# A minibinder against the phage T5 tail tube terminator

The target is p142, the tail tube terminator protein of Escherichia phage T5. Its site combines a face of β-strands with neighboring loops, one of which carries acidic residues followed by a pair of leucines.

Target sequence: MDHRTSIAQAMVDRISKQMDGSQPDEYFNNLYGNVSRQTYKFEEIREFPYVAVHIGTETGQYLPSGQQWMFLELPILVYDKEKTDIQEQLEKLVADIKTVIDTGGNLEYTVSKPNGSTFPCEATDMIITSVSTDEGLLAPYGLAEINVTVRYQPPRRSLRR

Starting binder, 64 residues: DDDDDDDDELEAVILALLRAAAKKHPRLSSKSRRRRRAKLIKRAVRYGIISLDEFVGHVKKVLQ

In silico complex, binder last:
């Protein structure tokens, strides 16, 4: 897998592991592994809550040495359905995702090259840049978004410089 | 292709719908929260999570 896909999958895996019910003092919700990179319509969701990690906008910066830092946005979308108070449930889910981001440290991942070689990598400087909910407008359904930015460093392009 | 021109138009339609809903429900009146909500709904429509028609249906329920 390339950097971008591997980073998004590492985030999926971290959310799934942290919110697995083993830490009831830290998390309100157990997702039961209901986290992926797939996008669904609400009607396609079999079990709620569901969390989707997307790959968003990416920007880059060249350093004087020819190294490049990439800043990748990972929109995290949270889907739920609740008869009584969907907004309260969304806020609990948002708090849980923020706890995953705030306590997890750098995001370790592995890149596979076309020749099958694998390399350990790390995405750093993980920052929550915004949080939004539908604020009950879609009741009994709920949608929230947590935008996260991470930094990673692709191989140098020094052969052209 | 990012479709920036289409995104601006879609966001404007969603904002207009949210402004209409805010007239009936004071808790929806915050201008800054409305803009963030519009971006969320726009992304939901672009990803196929909800259709614009389905969103219009939710707003109509609020306006009744």
């Amino acid at each position: 897998m390339d950097h971008r896909t591997s980073i998004a999958q590492a985030m999926v895996d971290r959310i799934s592991k942290q919110m697995d019910g083993s830490q009831p003092d830290e998390y309100f919700n157990n997702l039961y592994g209901n986290v992926s990179r797939q996008t669904y319509k609400f009607e396609e969701i079999r079990e709620f809550p569901y969390v989707a990690v997307h790959i968003g906008t990416e920007t880059g910066q060249y350093l004087p040495s020819g190294q490049q830092w990439m800043f990748l946005e990972l929109p995290i979308l949270v889907y739920d359905k609740e008869k009584t108070d969907i907004q309260e449930q969304l806020e609990k889910l948002v708090a849980d995702i923020k706890t995953v981001i705030d306590t997890g440290g750098n995001l370790e991942y592995t890149v596979s090259k076309p020749n099958g070689s694998t390399f350990p990598c790390e995405a750093t400087d993980m920052i929550i840049t915004s949080v939004s909910t539908d604020e009950g407008l879609l009741a009994p359904y709920g949608l929230a978004e947590i935008n996260v930015t991470v930094r990673y460093q692709p191989p140098r392009r020094s052969l052209r410089r | 292709d990012d479709d920036d021109d289409d995104d601006d138009e879609l966001e404007a339609v969603i904002l207009a719908l949210l402004r209409a809903a805010a007239k009936k429900h004071p808790r929806l009146s915050s201008k800054s929260r409305r803009r963030r909500r519009a971006k969320l709904i726009k992304r939901a429509v672009r990803y196929g999570i909800i259709s614009l028609d389905e969103f219009v249906g939710h707003v109509k329920k609020v306006l009744q």

All structures and outcomes here come from a structural model, so they are plausible predictions that remain untested. Each step mutates the baseline, meaning the best binder so far.

## The strand face and the leucine pair

We begin with Tyr47→His in the binder's second helix, where tyrosine lies against target Thr39, His54 and Leu77. The design ranks about the same and is set aside. The smaller ring gives up Leu77, apparently at little cost.

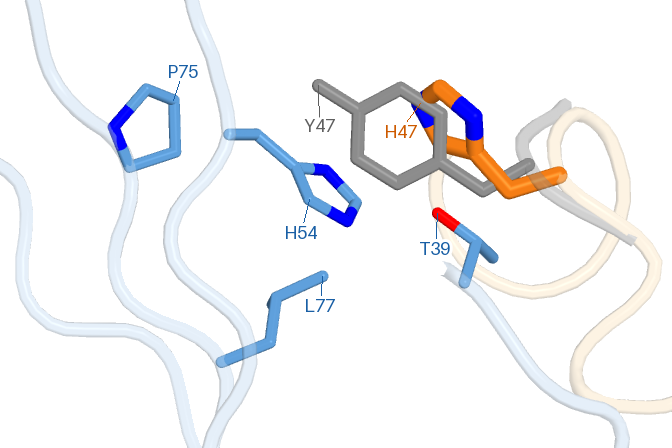
Tyr47→His beside target Thr39, His54 and Leu77, with the old side chain gray, the new one orange and target residues blue. These views use one predicted model apiece and draw its polar contacts as dashes; some don't hold up in repeat predictions, and the text doesn't count them.

Next come Val13→Arg, Arg46→Lys, Tyr47→Arg and His58→Phe together. The first two positions have no stable target contact, Tyr47 sits as before, and His58, in the third helix, touches target Leu138. The combination scores below the baseline. Arg47 gains a hydrogen bond to target His54 and a salt bridge to Glu145, against which binder Arg43 stops packing. No single mutation can be blamed.

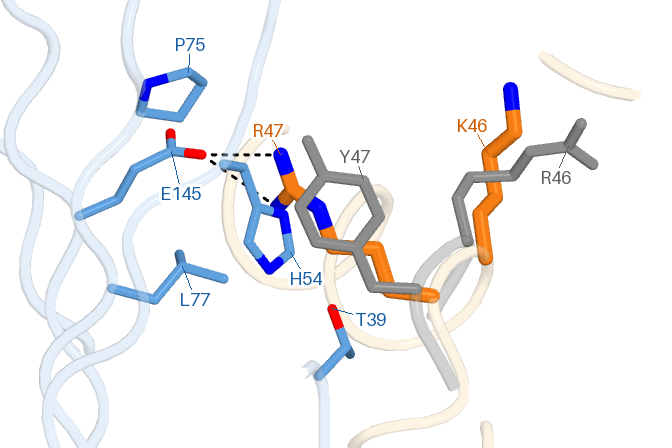
Tyr47→Arg and Arg46→Lys, with target His54, Leu77 and Glu145.

Taken alone, His58→Phe swaps the ring resting on target Leu138. The ranking holds steady, although phenylalanine also reaches target Tyr141. The preceding loss therefore probably involves the other mutations.

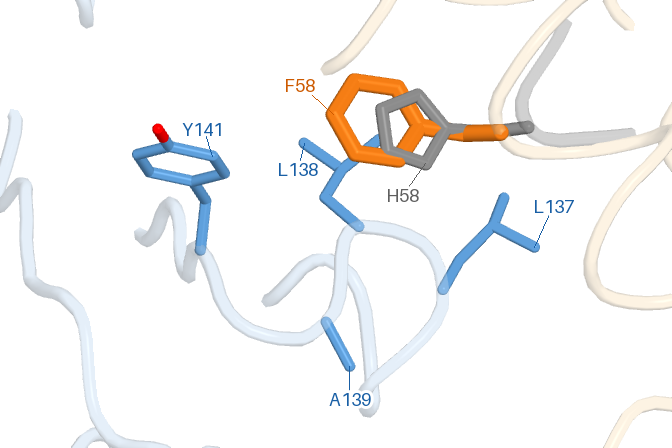
His58→Phe near target Leu138 and Tyr141.

Phe55→Tyr adds a hydroxyl to a third-helix ring that contacts target Leu137. It scores level with the baseline. The ring shifts to target Leu138 while binder Val62 covers Leu137, plausibly an even trade.

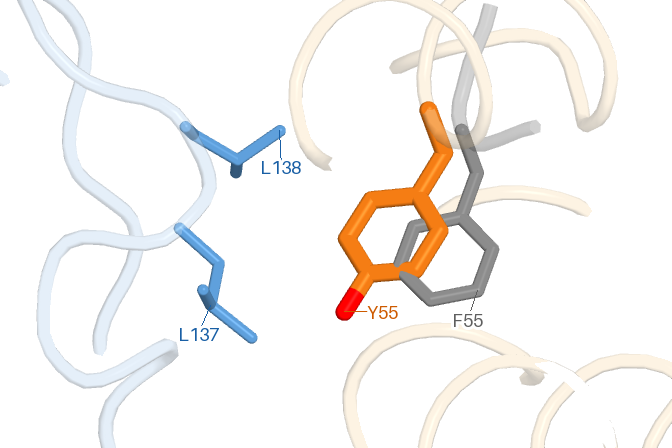
Phe55→Tyr beside target Leu137 and Leu138.

Arg36→Tyr replaces a second-helix residue that only grazes target Val131 and Ser132. This is expected neither to help nor to hurt, and the starting design remains the baseline. Tyrosine is similarly peripheral, just brushing Ser132.

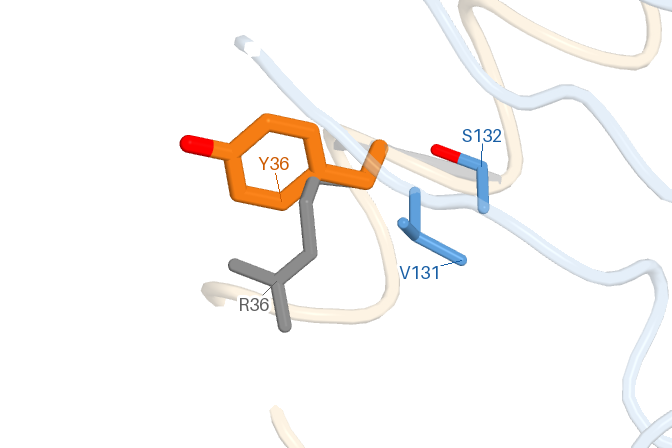
Arg36→Tyr near target Val131 and Ser132.

## Around the target's Glu135 loop

Arg37→Met changes a second-helix residue that lies against target Asp134 and Glu135 and forms a salt bridge with the latter. It ranks far better and becomes the baseline. Methionine keeps both neighbors and adds target Leu137, while binder His25 and Arg27 gain contacts with the target loop and Gln87, respectively. A flexible nonpolar chain probably suits this spot because it reaches the leucine without burying a charge. Notably, binder positions 33 and 37 both lose salt bridges to target Glu135 in the process.

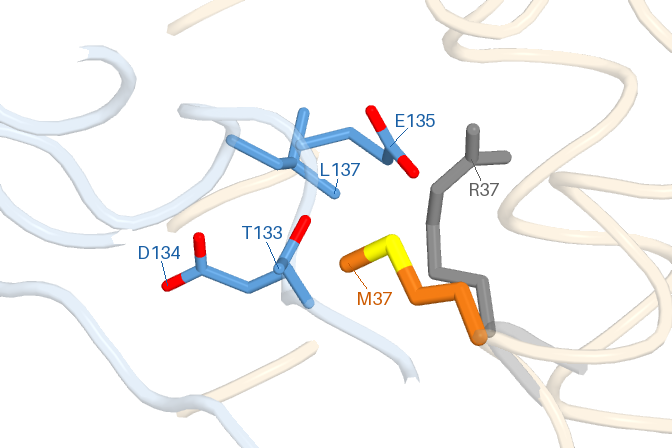
Arg37→Met against target Asp134, Glu135 and Leu137.

On that background come His25→Tyr, Met37→Val, Val45→Met and His58→Phe. His25, in a binder loop, hydrogen-bonds to the target Glu135 backbone and touches Gly136 and Leu137. Met37 and His58 meet the target leucines, while Val45 has no lasting partner. The set scores far below the baseline. Tyr25 keeps the hydrogen bond, but neither it nor Val37 reaches target Leu137. That lost packing may matter, though the mutations cannot be separated.

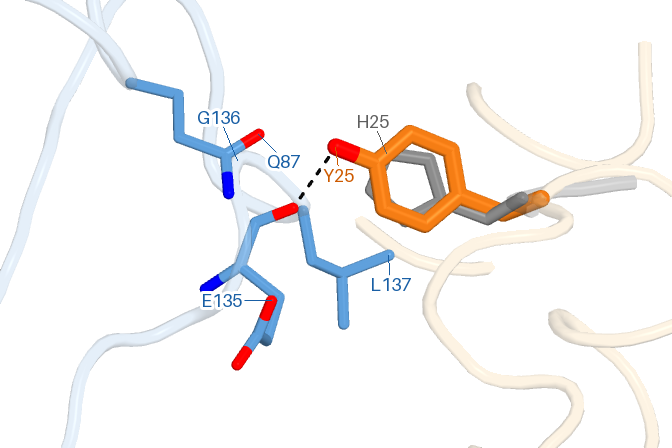
His25→Tyr with target Gln87, Glu135, Gly136 and Leu137.

His25→Phe alone removes the group that bonds to the target Glu135 backbone. The ranking is essentially unchanged, so histidine stays. Phenylalanine lies across target Glu135, Gly136 and Leu137, suggesting that ring packing can stand in for the hydrogen bond.

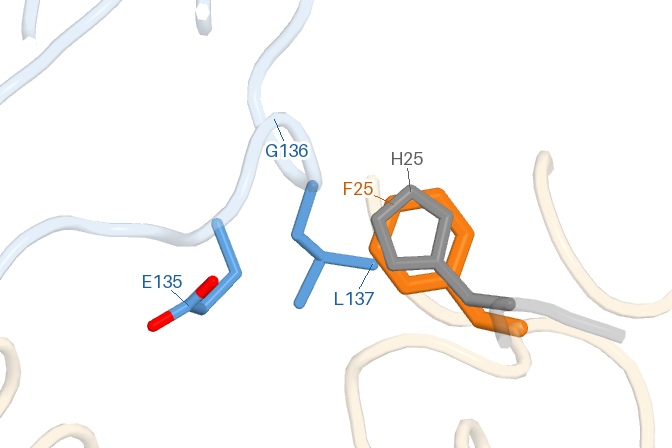
His25→Phe over target Glu135, Gly136 and Leu137.

In the same binder loop, Arg27→Lys alters a residue that touches target Gln87 and forms a salt bridge with Glu135. The variant underperforms in silico. Lysine retains only Gln87, and binder His25, Arg33 and Met37 each lose a target loop contact. The cost may lie in this wider loosening.

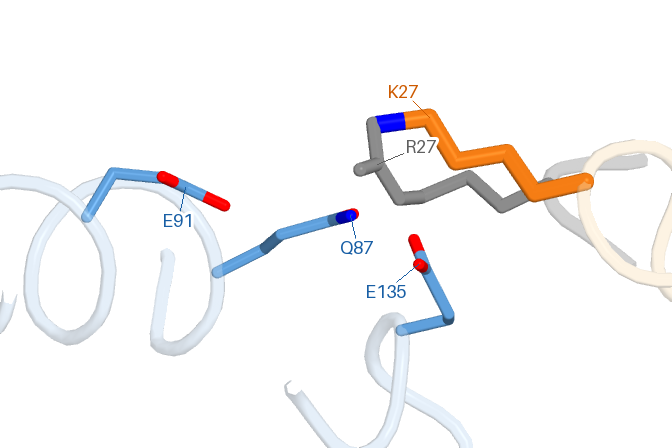
Arg27→Lys near target Gln87, Glu91 and Glu135.

## The second helix and its flanking loops

Met37→Val, Leu40→Ile, Arg43→Val and Phe55→Ile arrive together. Met37 and Phe55 cover target Leu137, Leu40 spans the target strands around Ser132 and Leu143, and Arg43 pairs with target Glu73 and Glu145. The result ranks far worse. Val37 and Ile55 miss Leu137, Ile40 loses target Ser132 and Thr133, and Val43 cannot form salt bridges. All the replacements are β-branched, which may also destabilize the helices, but their individual costs are unknown.

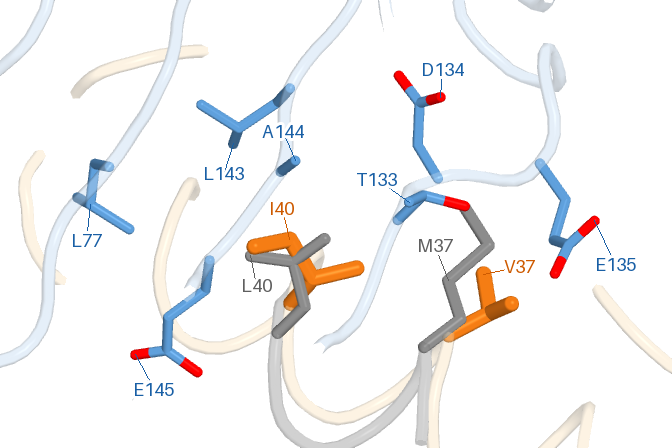
Leu40→Ile and Met37→Val, with target Thr133, Asp134, Glu135 and Leu143.

Tyr47→His returns, now with tyrosine touching only target His54. Again it scores on a par with the baseline and is not kept. Histidine preserves that contact, so either ring seems adequate.

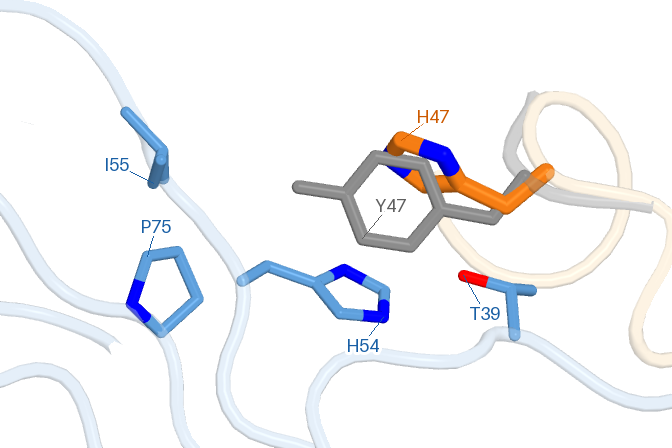
Tyr47→His near target Thr39, His54 and Pro75.

The next step combines His25→Phe, Leu28→Ile, Tyr47→Arg and His58→Tyr. Beforehand, His25 and Leu28 engage target Glu135 and Leu137, Tyr47 meets target His54, and His58 meets target Leu138. This design outperforms the baseline in silico, and all four mutations carry forward. Arg47 adds target Leu77 and a salt bridge to Glu145, while Phe25, Ile28 and Tyr58 stay on the target loop. The charge pairing is an attractive explanation, but Arg47 also appeared in a losing combination, so the credit belongs to the set.

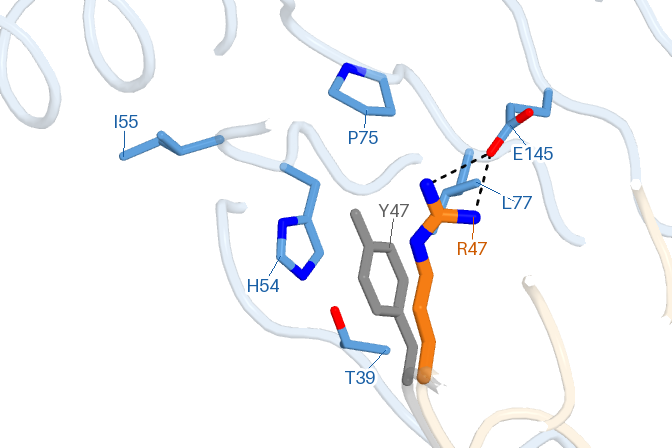
Tyr47→Arg with target His54, Leu77 and Glu145.

Phe25→Lys, Ile28→Asn, Leu40→Asn and Ile41→Trp follow. Phe25 and Ile28 rest on the target Glu135 loop, Leu40 contacts target Ser132 through Asp134 and Glu145, and Ile41 skims target Leu138. These changes are expected to hurt greatly. The binder can no longer be placed reliably, so there are no new contacts to interpret. Making nonpolar positions polar while inserting a bulky ring could disturb either the interface or the fold.

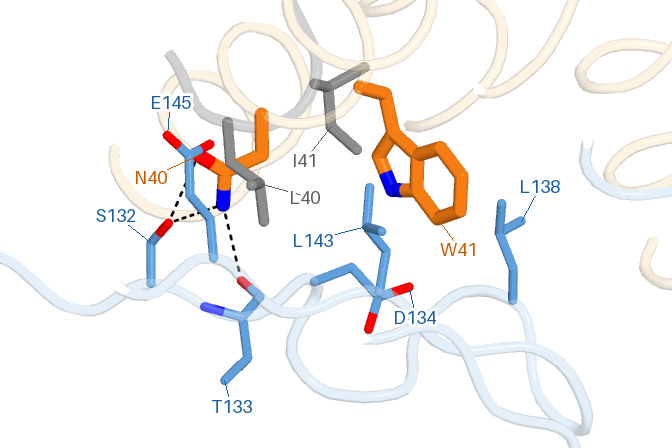
Leu40→Asn and Ile41→Trp, with target Ser132, Thr133, Leu138 and Glu145.

Ile49→Val trims a binder loop residue lying against target Thr39, Phe42 and Tyr79. The ranking hardly moves, and isoleucine stays. Valine exchanges Thr39 for target Leu143 and makes a backbone hydrogen bond with Phe42, so this patch appears to accept either size.

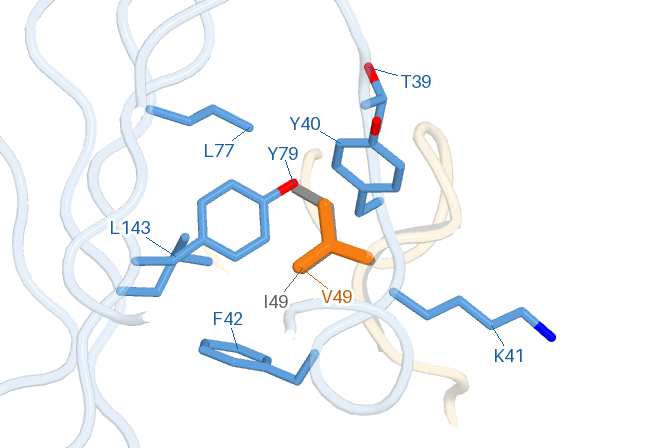
Ile49→Val among target Thr39, Phe42, Tyr79 and Leu143.

## The rim beside target Glu135

Phe25→Arg replaces the ring covering target Glu135, Gly136 and Leu137. It ranks worse. Despite its complementary charge, arginine makes only glancing contact there, and binder Arg27 loses contacts too. The position seems to prefer a ring lying against the loop.

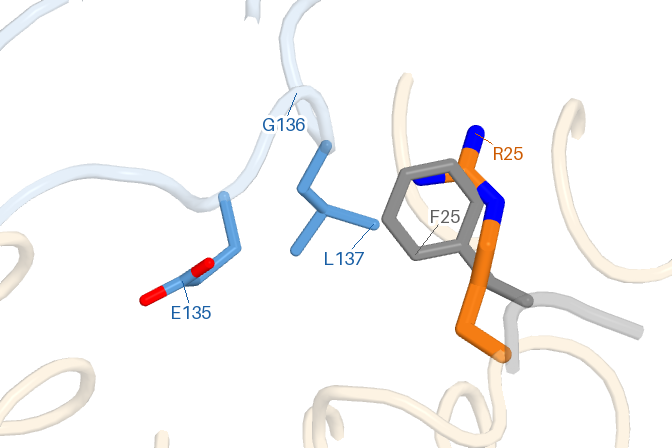
Phe25→Arg beside target Glu135, Gly136 and Leu137.

Arg33→Thr shortens a second-helix side chain that scarcely reaches target Glu135. The design scores slightly above the baseline and replaces it. Threonine settles against Glu135, and binder Ile49 regains its backbone hydrogen bond to target Phe42. A closer fit may account for the small gain.

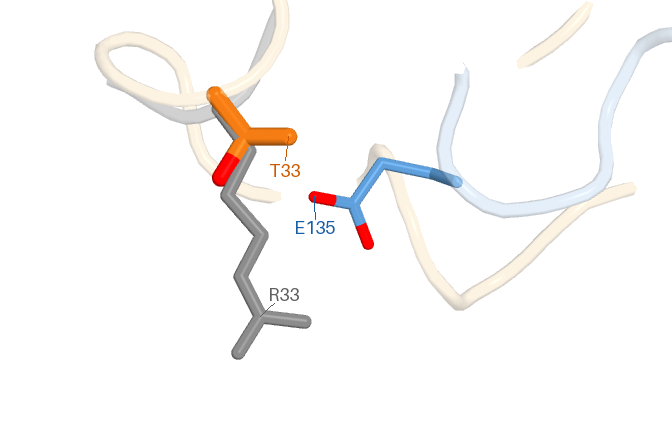
Arg33→Thr next to target Glu135.

Arg27→Pro removes a side chain that touches target Gln87 and holds Glu135 through a salt bridge and a hydrogen bond to its backbone. It ranks about the same, and arginine is retained. Proline hardly meets Glu135, while binder Glu54 gains a salt bridge to target Lys41. That pairing or a stiffer loop might compensate, but the contacts do not settle why proline is tolerated when lysine is not.

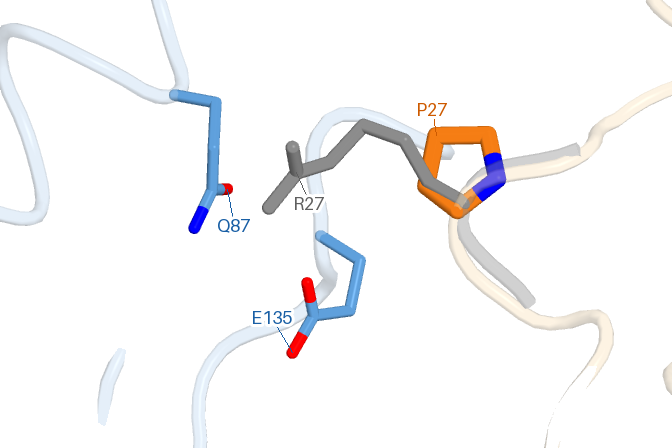
Arg27→Pro near target Gln87 and Glu135.

## What the target wants

The best design carries His25→Phe, Leu28→Ile, Arg33→Thr, Arg37→Met, Tyr47→Arg and His58→Tyr. It ranks far better than the start, with a confidently predicted interface.

Final sequence: DDDDDDDDELEAVILALLRAAAKKFPRISSKSTRRRMAKLIKRAVRRGIISLDEFVGYVKKVLQ

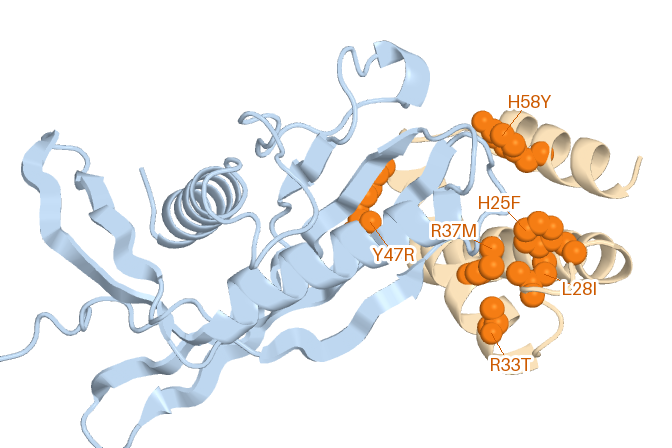
The final complex, with the target pale blue, the binder pale orange and mutated side chains as orange spheres.

The predictions favor nonpolar coverage of the target loop from Asp134 to Leu138, despite its acidic residues. Methionine at binder position 37 has the clearest support, accompanied by phenylalanine or histidine at 25 and, more modestly, threonine at 33. Binder Phe55, Tyr58 and Val62 complete the cover over the target leucines, with some freedom in the choice of aromatic ring.

On the strand face, the favored binder keeps Leu40 and directs Arg43 and Arg47 toward target Glu145, although these residues were only exchanged in combinations. Isoleucine or valine at binder position 49 suits target Phe42 and Tyr79.

The predictions argue against arginine at binder positions 25 and 37 and against lysine at 27. They also disfavor combinations that shorten Met37 to valine or make the packing residues at 25, 28 and 40 polar. Around target Glu135, close packing appears to count for more than added positive charge.